The target is Activator of Hsp90 ATPase homologue 1/2-like C-terminal domain-containing protein, from Actinomycetes.

Target sequence: MTETTYEVNISRYFDAAPELVYRAFTDPEQLAQWFGPLMFVVPIDTVDVDVRPGGHWKLTMVGKDNPEWRAPINATFTEVVENQLIVGYETAESIPGIEDGTQMSLSIEFIPEGDGTRLELRQGPFPEQMREMSELGWSQSFYKLDALLATPPQFRNTPVEDAS

Starting minibinder: MSEEAFEKLAELATALHASPGGGNYKIGREIAEMILEAFEDEDPTVREIVDFLKSLSPEELDEFLREAYRRYKRRR

In silico complex, binder last:
């Protein structure tokens, strides 16, 4: 039986224009505010982004309550279309079941939808259960991204002082 | 839990913190240990653990992992 899905696929709406969501992925100061699961933070001095084909996307996630947890990311862009598309890869190292040096692709589209953005993310390949957990990790990061993009909070859980 | 099941959980825990570029398996193993200890005497399968984690909201998952971490560190 060869029923397999080895790729993360996330479709997520953000209540912000595509240029704002794109900037959150490419601006070091914004990345330092939202990237990573809730147990992690990204120190600004670890963020180094060169947004162009062949450029790099680097940062280190550090445990919020455990500074010994340090997880560096070093990705390379292969395609960049400002405010619309980011494509790149990360090189697998020390991942059981995956040969060191394997390129794992990441593709993010920023699609206008209403007054906001439909983000389409694809990443892989992954073993099936690893894909499930990676999707869960992205969900945590995107929870923080929602909070960043809602500053100031316009249409979410923030009360409007004049409304009744 | 067998050694094989634990290694699988550690692989999955590595993926939990969206660490696609390497170097994170040591953190994954620690997270796996702390998650397993949070279940104490229940002896869940890997599938049961994954299903439980997926059932939590982002805030609930963060709270679960942070509390598990605090207990894990106290035992060390």
């Amino acid at each position: 039986m060869t029923e397999t899905t080895y790729e993360v696929n996330i479709s997520r709406y953000f209540d912000a224009a595509p240029e704002l969501v794109y900037r959150a992925f490419t601006d070091p100061e914004q990345l330092a505010q939202w990237f990573g699961p809730l147990m992690f933070v990204v120190p600004i001095d670890t963020v180094d982004v060169d947004v162009r084909p062949g450029g790099h996307w680097k940062l280190t996630m550090v445990g919020k309550d455990n500074p010994e947890w340090r997880a560096p990311i070093n990705a390379t862009f292969t395609e960049v279309v400002e405010n619309q598309l980011i494509v790149g890869y990360e090189t697998a190292e020390s991942i059981p079941g995956i040969e060191d040096g394997t390129q794992m692709s990441l593709s993010i589209e920023f699609i206008p939808e209403g007054d906001g953005t439909r983000l389409e993310l694809r990443q892989g390949p992954f073993p099936e259960q690893m894909r499930e957990m990676s999707e869960l990790g992205w969900s945590q990061s995107f929870y923080k991204l929602d909070a960043l993009l809602a500053t100031p909070p316009q249409f979410r859980n923030t009360p409007v002082e004049d409304a009744s | 839990m067998s050694e094989e099941a634990f290694e699988k959980l550690a692989e999955l825990a590595t993926a939990l913190h969206a660490s696609p570029g390497g170097g994170n398996y040591k953190i994954g193993r620690e997270i796996a240990e702390m998650i397993l200890e949070a279940f104490e005497d229940e002896d869940p399968t890997v599938r049961e653990i994954v299903d439980f984690l997926k059932s939590l909201s982002p805030e609930e998952l963060d709270e679960f992992l942070r509390e598990a971490y605090r207990r894990y560190k106290r035992r060390r």

Every structure and outcome here is a computed prediction rather than an experimental measurement.

## Mutant 1

The binder receives p.Glu11Ala + p.Leu16Met. Its Glu11 rests on target Pro96, and Leu16 on target Met133 and Leu136. The pair likely leaves complex formation unaffected, so the starting design remains the baseline. Both new residues keep the same partners, suggesting that these nonpolar contacts need neither glutamate's charge nor leucine's exact shape.

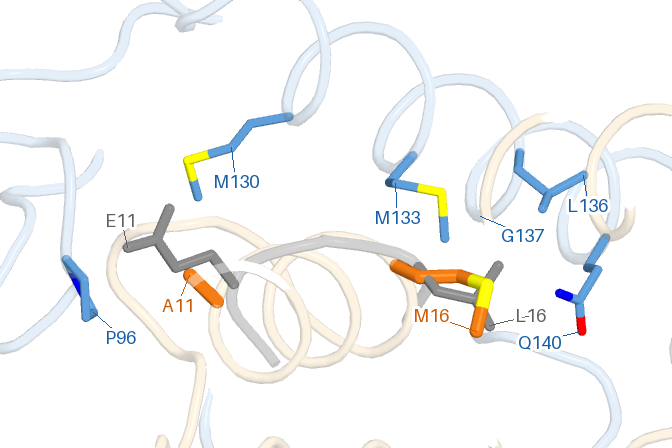
Binder p.Leu16Met + p.Glu11Ala near target Pro96, Met133 and Leu136, with old side chains gray, new ones orange and target residues blue. These views use one predicted model apiece and draw its polar contacts as dashes; only those that persist from model to model count as bonds in the text.

## Mutant 2

In p.Lys8Arg + p.Gly22Lys + p.Leu53Phe, binder Lys8 and loop residue Gly22 start out grazing target Gln129 and Pro72, respectively, while Leu53 lies against target Met133. Relative to the baseline, the set sharply lowers predicted affinity and is dropped. No reliable pose emerges. Crowding at binder position 22 or 53 is plausible, but cannot be confirmed.

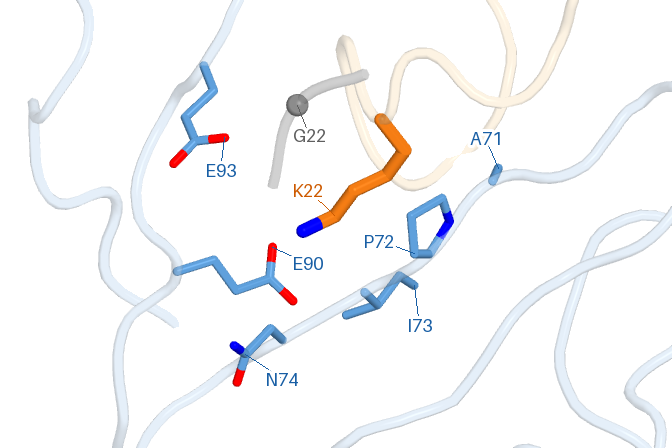
Binder p.Gly22Lys, laid onto the earlier pose, near target Pro72, Glu90 and Glu93.

## Mutant 3

Next comes p.Pro20Phe + p.Tyr69His. Binder Pro20 skims target Ile73, Glu90 and Gln123; Tyr69 contacts target Met39 and Trp69 and hydrogen-bonds to Asn66. The modelled binder holds the target about as firmly, and the baseline stays. Phe20 reaches target Trp57, Ile73 and Leu106, among others, while His69 keeps the hydrogen bond but leaves target Trp69. A gain and a loss may cancel.

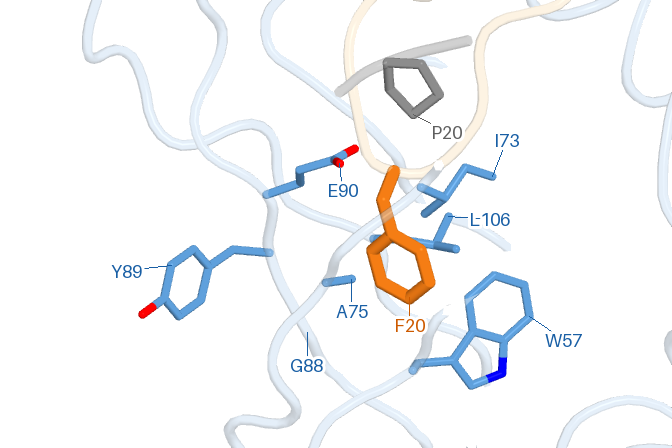
Binder p.Pro20Phe near target Trp57, Ile73 and Leu106, with the old binder laid onto the new pose.

## Mutant 4

With p.Leu12Val + p.Pro58Phe, the residues replaced are binder Leu12, against target Gln129, Met130 and Met133, and Pro58, against target Tyr143. The complex shows essentially unchanged predicted binding, and neither replacement is kept. Val12 gives up target Met130, while Phe58 adds target Leu38. Leucine's full reach at position 12 appears dispensable.

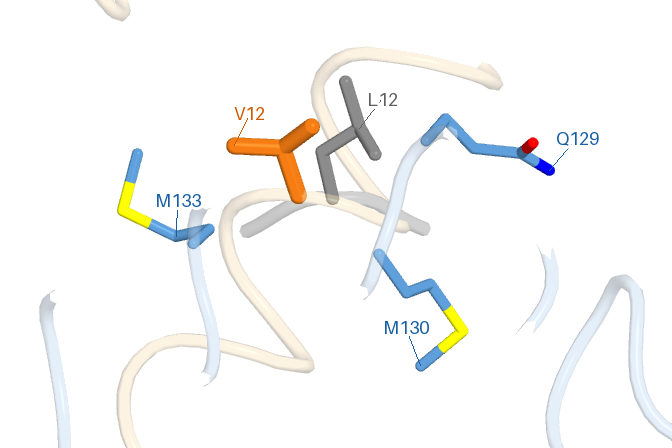
Binder p.Leu12Val beside target Gln129, Met130 and Met133.

## Mutant 5

Consider p.Val50Asn + p.Leu53Ala + p.Asp62Tyr. Binder Val50 and Leu53, in helix 3, both cover target Met133, and Asp62 meets target Leu38. For this variant, binding probably deteriorates severely, and the baseline stands. The binder cannot be placed with confidence. Removing nonpolar cover from the methionine could be responsible, as could the bulky Tyr62.

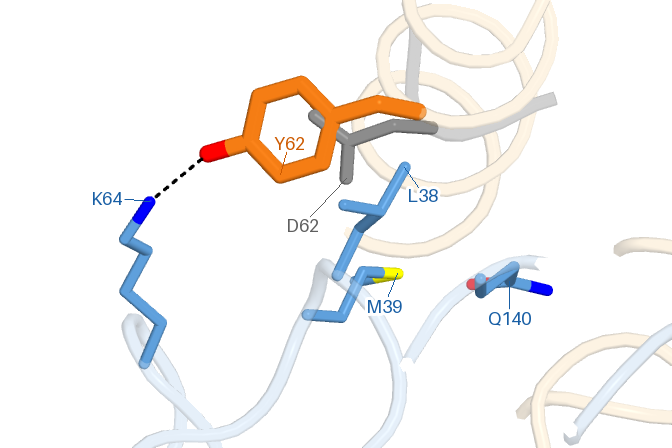
Binder p.Asp62Tyr near target Leu38, Met39, Lys64 and Gln140.

## Mutant 6

The set p.Leu12Phe + p.Ala15Ser + p.Gly22Arg alters binder Leu12, on target Gln129, Met130 and Met133; Ala15, on target Met130; and Gly22, just within reach of target Pro72. It likely disfavors complex formation and is discarded. Phe12 retains only target Met133, Ser15 meets both methionines, and Arg22 makes only glancing contacts. Binder Val50 also loses target Met133. A large ring and a polar hydroxyl may suit this methionine patch poorly.

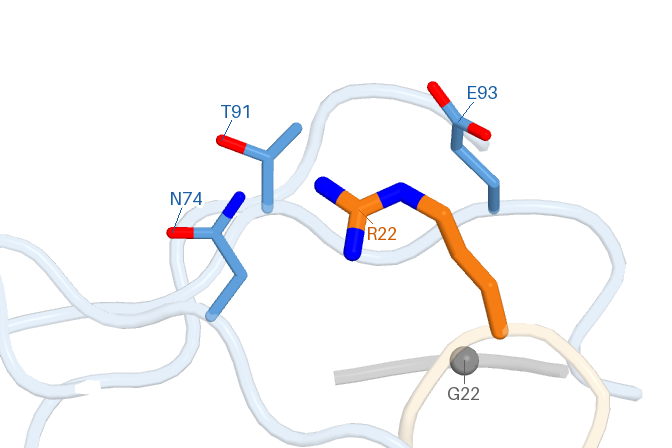
Binder p.Gly22Arg near target Asn74, Thr91 and Glu93.

## Mutant 7

In p.Lys8Glu + p.Leu16Tyr + p.Ile31Met, binder Lys8 begins at the fringe of target Gln129, Leu16 on target Met133 and Leu136, and Ile31 on target Trp69. The combination raises predicted affinity and becomes the baseline. Tyr16 keeps leucine's partners, adds target Pro37, Gly137 and Gln140, and hydrogen-bonds to that glutamine. Glu8 has no persistent contact, and Met31 stays on the tryptophan. Elsewhere, binder Asp62 gains a hydrogen bond to the target Met39 backbone. Tyrosine, offering both a broad ring and a polar tip, is the likeliest contributor, although it is not tested alone.

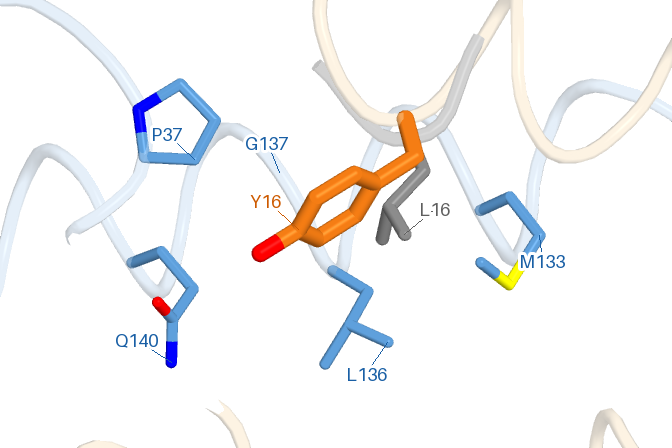
Binder p.Leu16Tyr among target Pro37, Met133, Leu136, Gly137 and Gln140.

## Mutant 8

The replacements are p.Ala18Val + p.Met31Lys + p.Arg66Gln. Binder Ala18 has no regular partner, Met31 lies on target Trp69, and Arg66 forms a salt bridge with target Asp65, close to the like-charged Lys64. The modelled binder holds the target far less firmly, so the baseline is retained. Val18 only brushes target Gln123, Lys31 still meets the tryptophan, and Gln66 loses steady contact. Binder Pro58 and Asp62 also lose hydrogen bonds. The missing salt bridge and the charge beside the target's ring are both plausible costs.

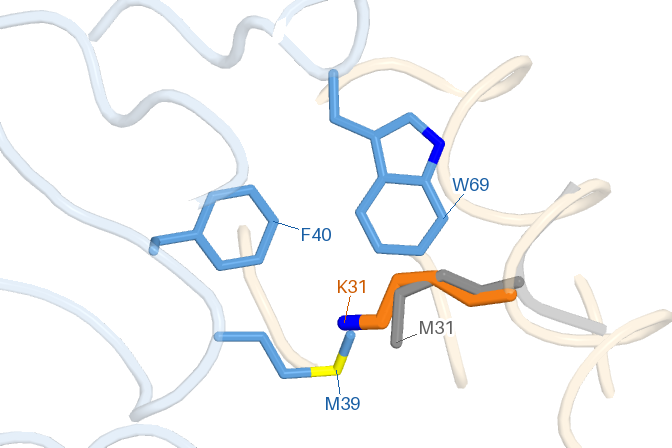
Binder p.Met31Lys near target Met39, Phe40 and Trp69.

## Mutant 9

Now take p.His17Leu + p.Pro20Phe + p.Asp62Glu. Binder His17 rests on target Phe40, Pro20 grazes target Glu90 and Gln123, and Asp62 meets target Leu38 and the Met39 backbone. Predicted binding is about unchanged, as is the choice of baseline. Leu17 keeps its partner, Phe20 settles among target residues including Ile95, Met104 and Phe126, and Glu62 trades the backbone hydrogen bond for a salt bridge with target Lys64. Phe20 finds different partners than in mutant 3, again without net benefit, so it may lack a well-defined site.

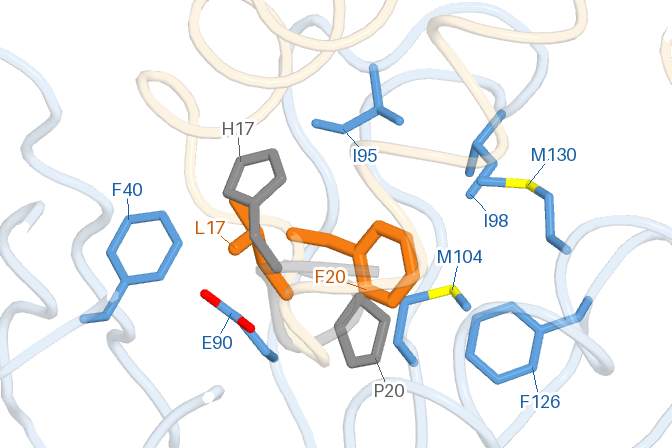
Binder p.Pro20Phe + p.His17Leu near target Phe40, Ile95, Met104 and Phe126.

## Mutant 10

In p.Ser19Ile + p.Met31Ala + p.Arg66Tyr, binder Ser19 initially skims target Met61, Ile73 and Gln123, Met31 covers target Trp69, and Arg66 pairs with target Asp65. Binding probably deteriorates, and the variant is set aside. Ile19 gains target Phe35, Pro37 and Trp138, Ala31 still touches the tryptophan, and Tyr66 lies against the aspartate without a salt bridge. The new nonpolar contacts apparently cannot offset a lost charge pair, a shorter residue 31, or both.

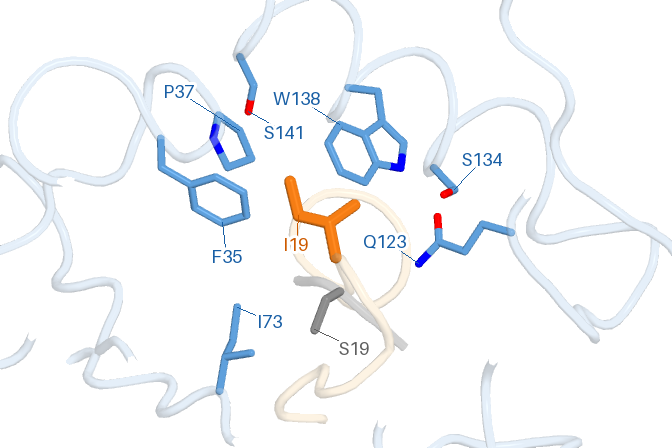
Binder p.Ser19Ile near target Phe35, Pro37 and Trp138.

## Mutant 11

The set p.Glu30Gln + p.Asp62Ser + p.Arg66Phe replaces binder Glu30, hydrogen-bonded to target Trp69; Asp62, on target Leu38 and Met39; and Arg66, paired with target Asp65. It likely disfavors complex formation strongly and is not adopted. Gln30 preserves the hydrogen bond, but Ser62 hardly reaches the target and Phe66 has no stable partner. Helix 4 thus seems to lose its hold on the target's loops. Mutants 8 and 10 also remove Arg66, which points to its salt bridge without isolating it.

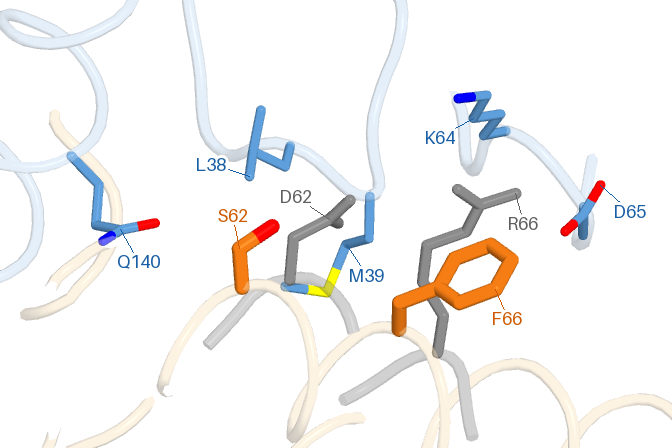
Binder p.Asp62Ser + p.Arg66Phe near target Leu38, Met39, Lys64 and Asp65.

## Mutant 12

Here the pair is p.Leu12Lys + p.Glu59Gln. Binder Leu12 touches target Gln129 and Met133, while Glu59 lies against and hydrogen-bonds to target Tyr143. Predicted affinity stays near that of the baseline, which is kept. Lys12 retains the methionine contact and hydrogen-bonds to the target Gln129 backbone; Gln59 reproduces the glutamate's contacts. Position 59 seems not to need a charge.

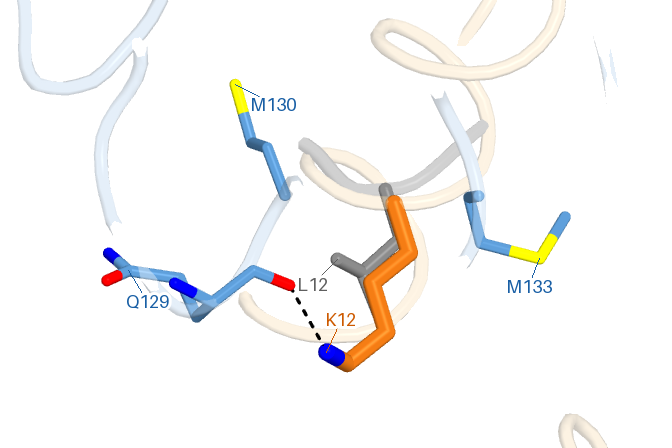
Binder p.Leu12Lys beside target Gln129, Met130 and Met133.

## Mutant 13

In p.Pro20Asp + p.Gly21Pro + p.Leu65Ile, binder loop residues Pro20 and Gly21 lie at the edge of target Glu90, while Leu65 rests on target Met39. The modelled binder holds the target less firmly, and the set is dropped. Asp20 has no lasting contact, Pro21 only grazes target Ile95, and Ile65 keeps its partner. Aspartate may be repelled by the target glutamate, and proline may restrict the loop's shape.

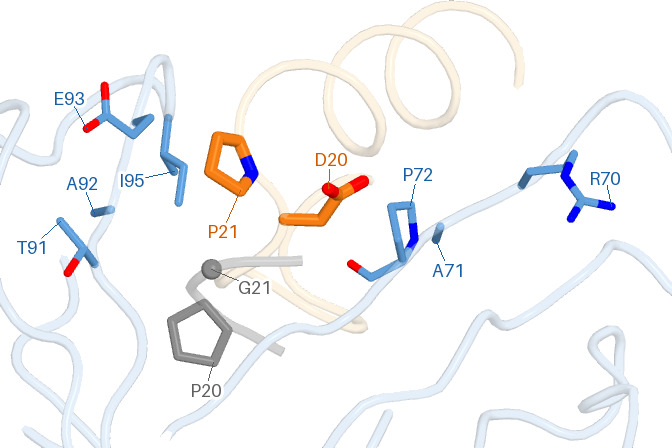
Binder p.Pro20Asp + p.Gly21Pro near target Pro72, Glu93 and Ile95, with the old binder laid onto the new pose.

## Mutant 14

The pair p.Leu12Ala + p.Pro20Ser changes binder Leu12, against target Gln129 and Met133, and Pro20, loosely beside target Glu90 and Gln123. The complex shows improved predicted binding and becomes the baseline. Ser20 hydrogen-bonds to target Glu90, Ala12 keeps only target Gln129, and binder Glu8 now hydrogen-bonds to that glutamine. A small hydroxyl donor plausibly suits the carboxylate better than proline, phenylalanine or aspartate, though alanine may contribute too. Binder Asp62 loses its bond to the target backbone, which therefore appears dispensable.

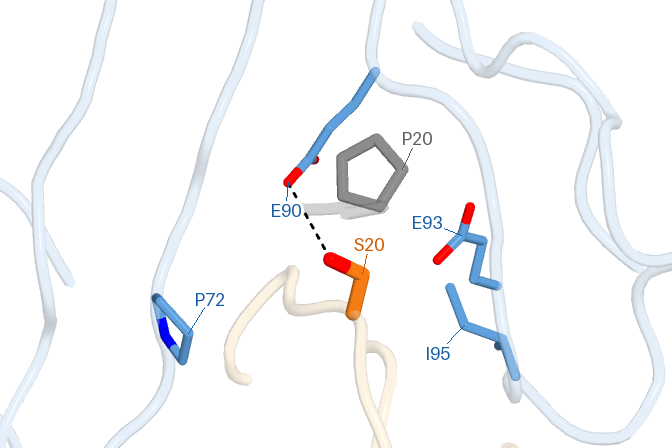
Binder p.Pro20Ser near target Pro72, Glu90, Glu93 and Ile95, with the old binder laid onto the new pose.

## Mutant 15

In p.Tyr25Phe + p.Val50Ile + p.Glu59Ile, binder Tyr25 starts on target Pro96, Val50 on target Gln129 and Glu132, and Glu59 hydrogen-bonded to target Tyr143. Binding probably improves, and this variant becomes the baseline. All three new residues keep the same neighbors, although Ile59 cannot form the hydrogen bond. Greater nonpolar character may help, but the contacts do not explain the gain.

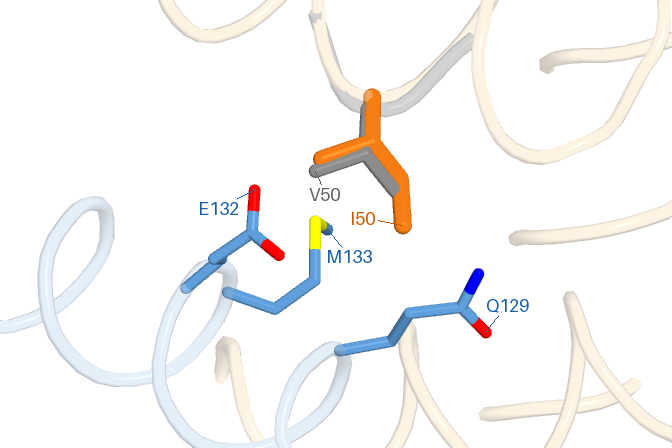
Binder p.Val50Ile beside target Gln129, Glu132 and Met133.

## Mutant 16

With p.Ala15Phe + p.Tyr16Asn, the residues replaced are binder Ala15, against target Met130 and Ser134, and Tyr16, which spans target Pro37, Phe40, Met133, Leu136 and Gly137 and hydrogen-bonds to Gln140. The pair likely disfavors complex formation and is not kept. Phe15 instead meets target Pro37, Phe40, Met61 and Ala71, while Asn16 moves to target Phe126 and Met130 and hydrogen-bonds to Ser134. Binder His17 loses target Phe40. Helix 1 appears to shift, and the new contacts seemingly fail to replace the tyrosine's.

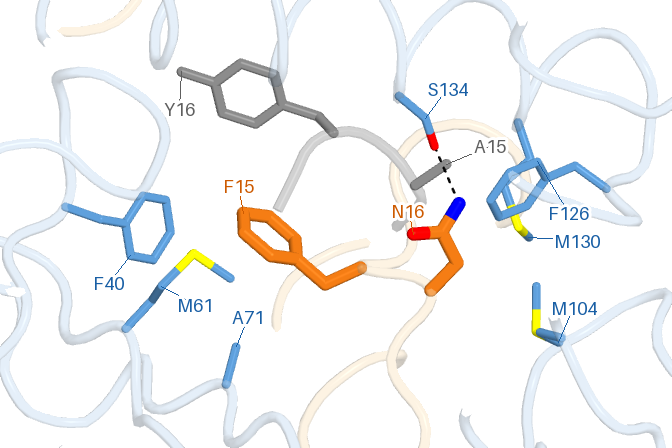
Binder p.Tyr16Asn + p.Ala15Phe near target Phe40, Met61, Phe126, Met130 and Ser134, with the old binder laid onto the new pose.

## The resulting design

Mutant 15 is the best overall, with a confidently modelled interface and much better predicted binding than the start. It carries p.Lys8Glu + p.Leu12Ala + p.Leu16Tyr + p.Pro20Ser + p.Tyr25Phe + p.Ile31Met + p.Val50Ile + p.Glu59Ile.

Final sequence: MSEEAFEELAEAATAYHASSGGGNFKIGREMAEMILEAFEDEDPTVREIIDFLKSLSPIELDEFLREAYRRYKRRR

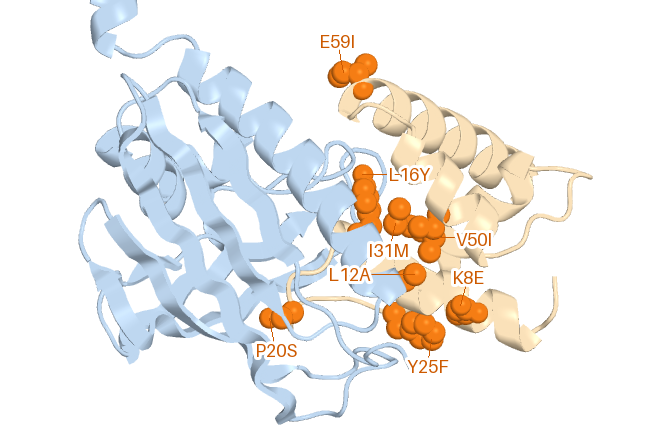
The final complex, with the target pale blue, the binder pale orange and side chains that differ from the start as orange spheres.

## What the target wants

Since every mutant combines replacements, preferences at single positions are inferences. Along the target helix from Gln129 to Tyr143, the predictions favor tyrosine at binder position 16, covering nonpolar surface and hydrogen-bonding to target Gln140. They also favor alanine at binder positions 12 and 15 and aliphatic residues at 50, 53 and 59, with binder Arg47 and Lys54 pairing with target Glu132.

At target Glu90, they favor a small, flexible binder loop: Ser20 donates a hydrogen bond, and Gly21 and Gly22 bond through their backbones. Binder Phe25 covers target Pro96, Ile27 and Met31 cover target Trp69, and Met34, Leu65 and Tyr69 cover target Met39. Nearby, the predictions favor an acidic residue at binder position 62 and Arg66 opposite target Asp65.

The changes to avoid, on this evidence, are removing binder Tyr16 or Arg66, replacing Leu53 with alanine or phenylalanine, and putting aspartate at 20, proline at 21 or a long basic residue at 22. Added bulk in the binder loop makes new contacts but brings no predicted gain in any combination tried.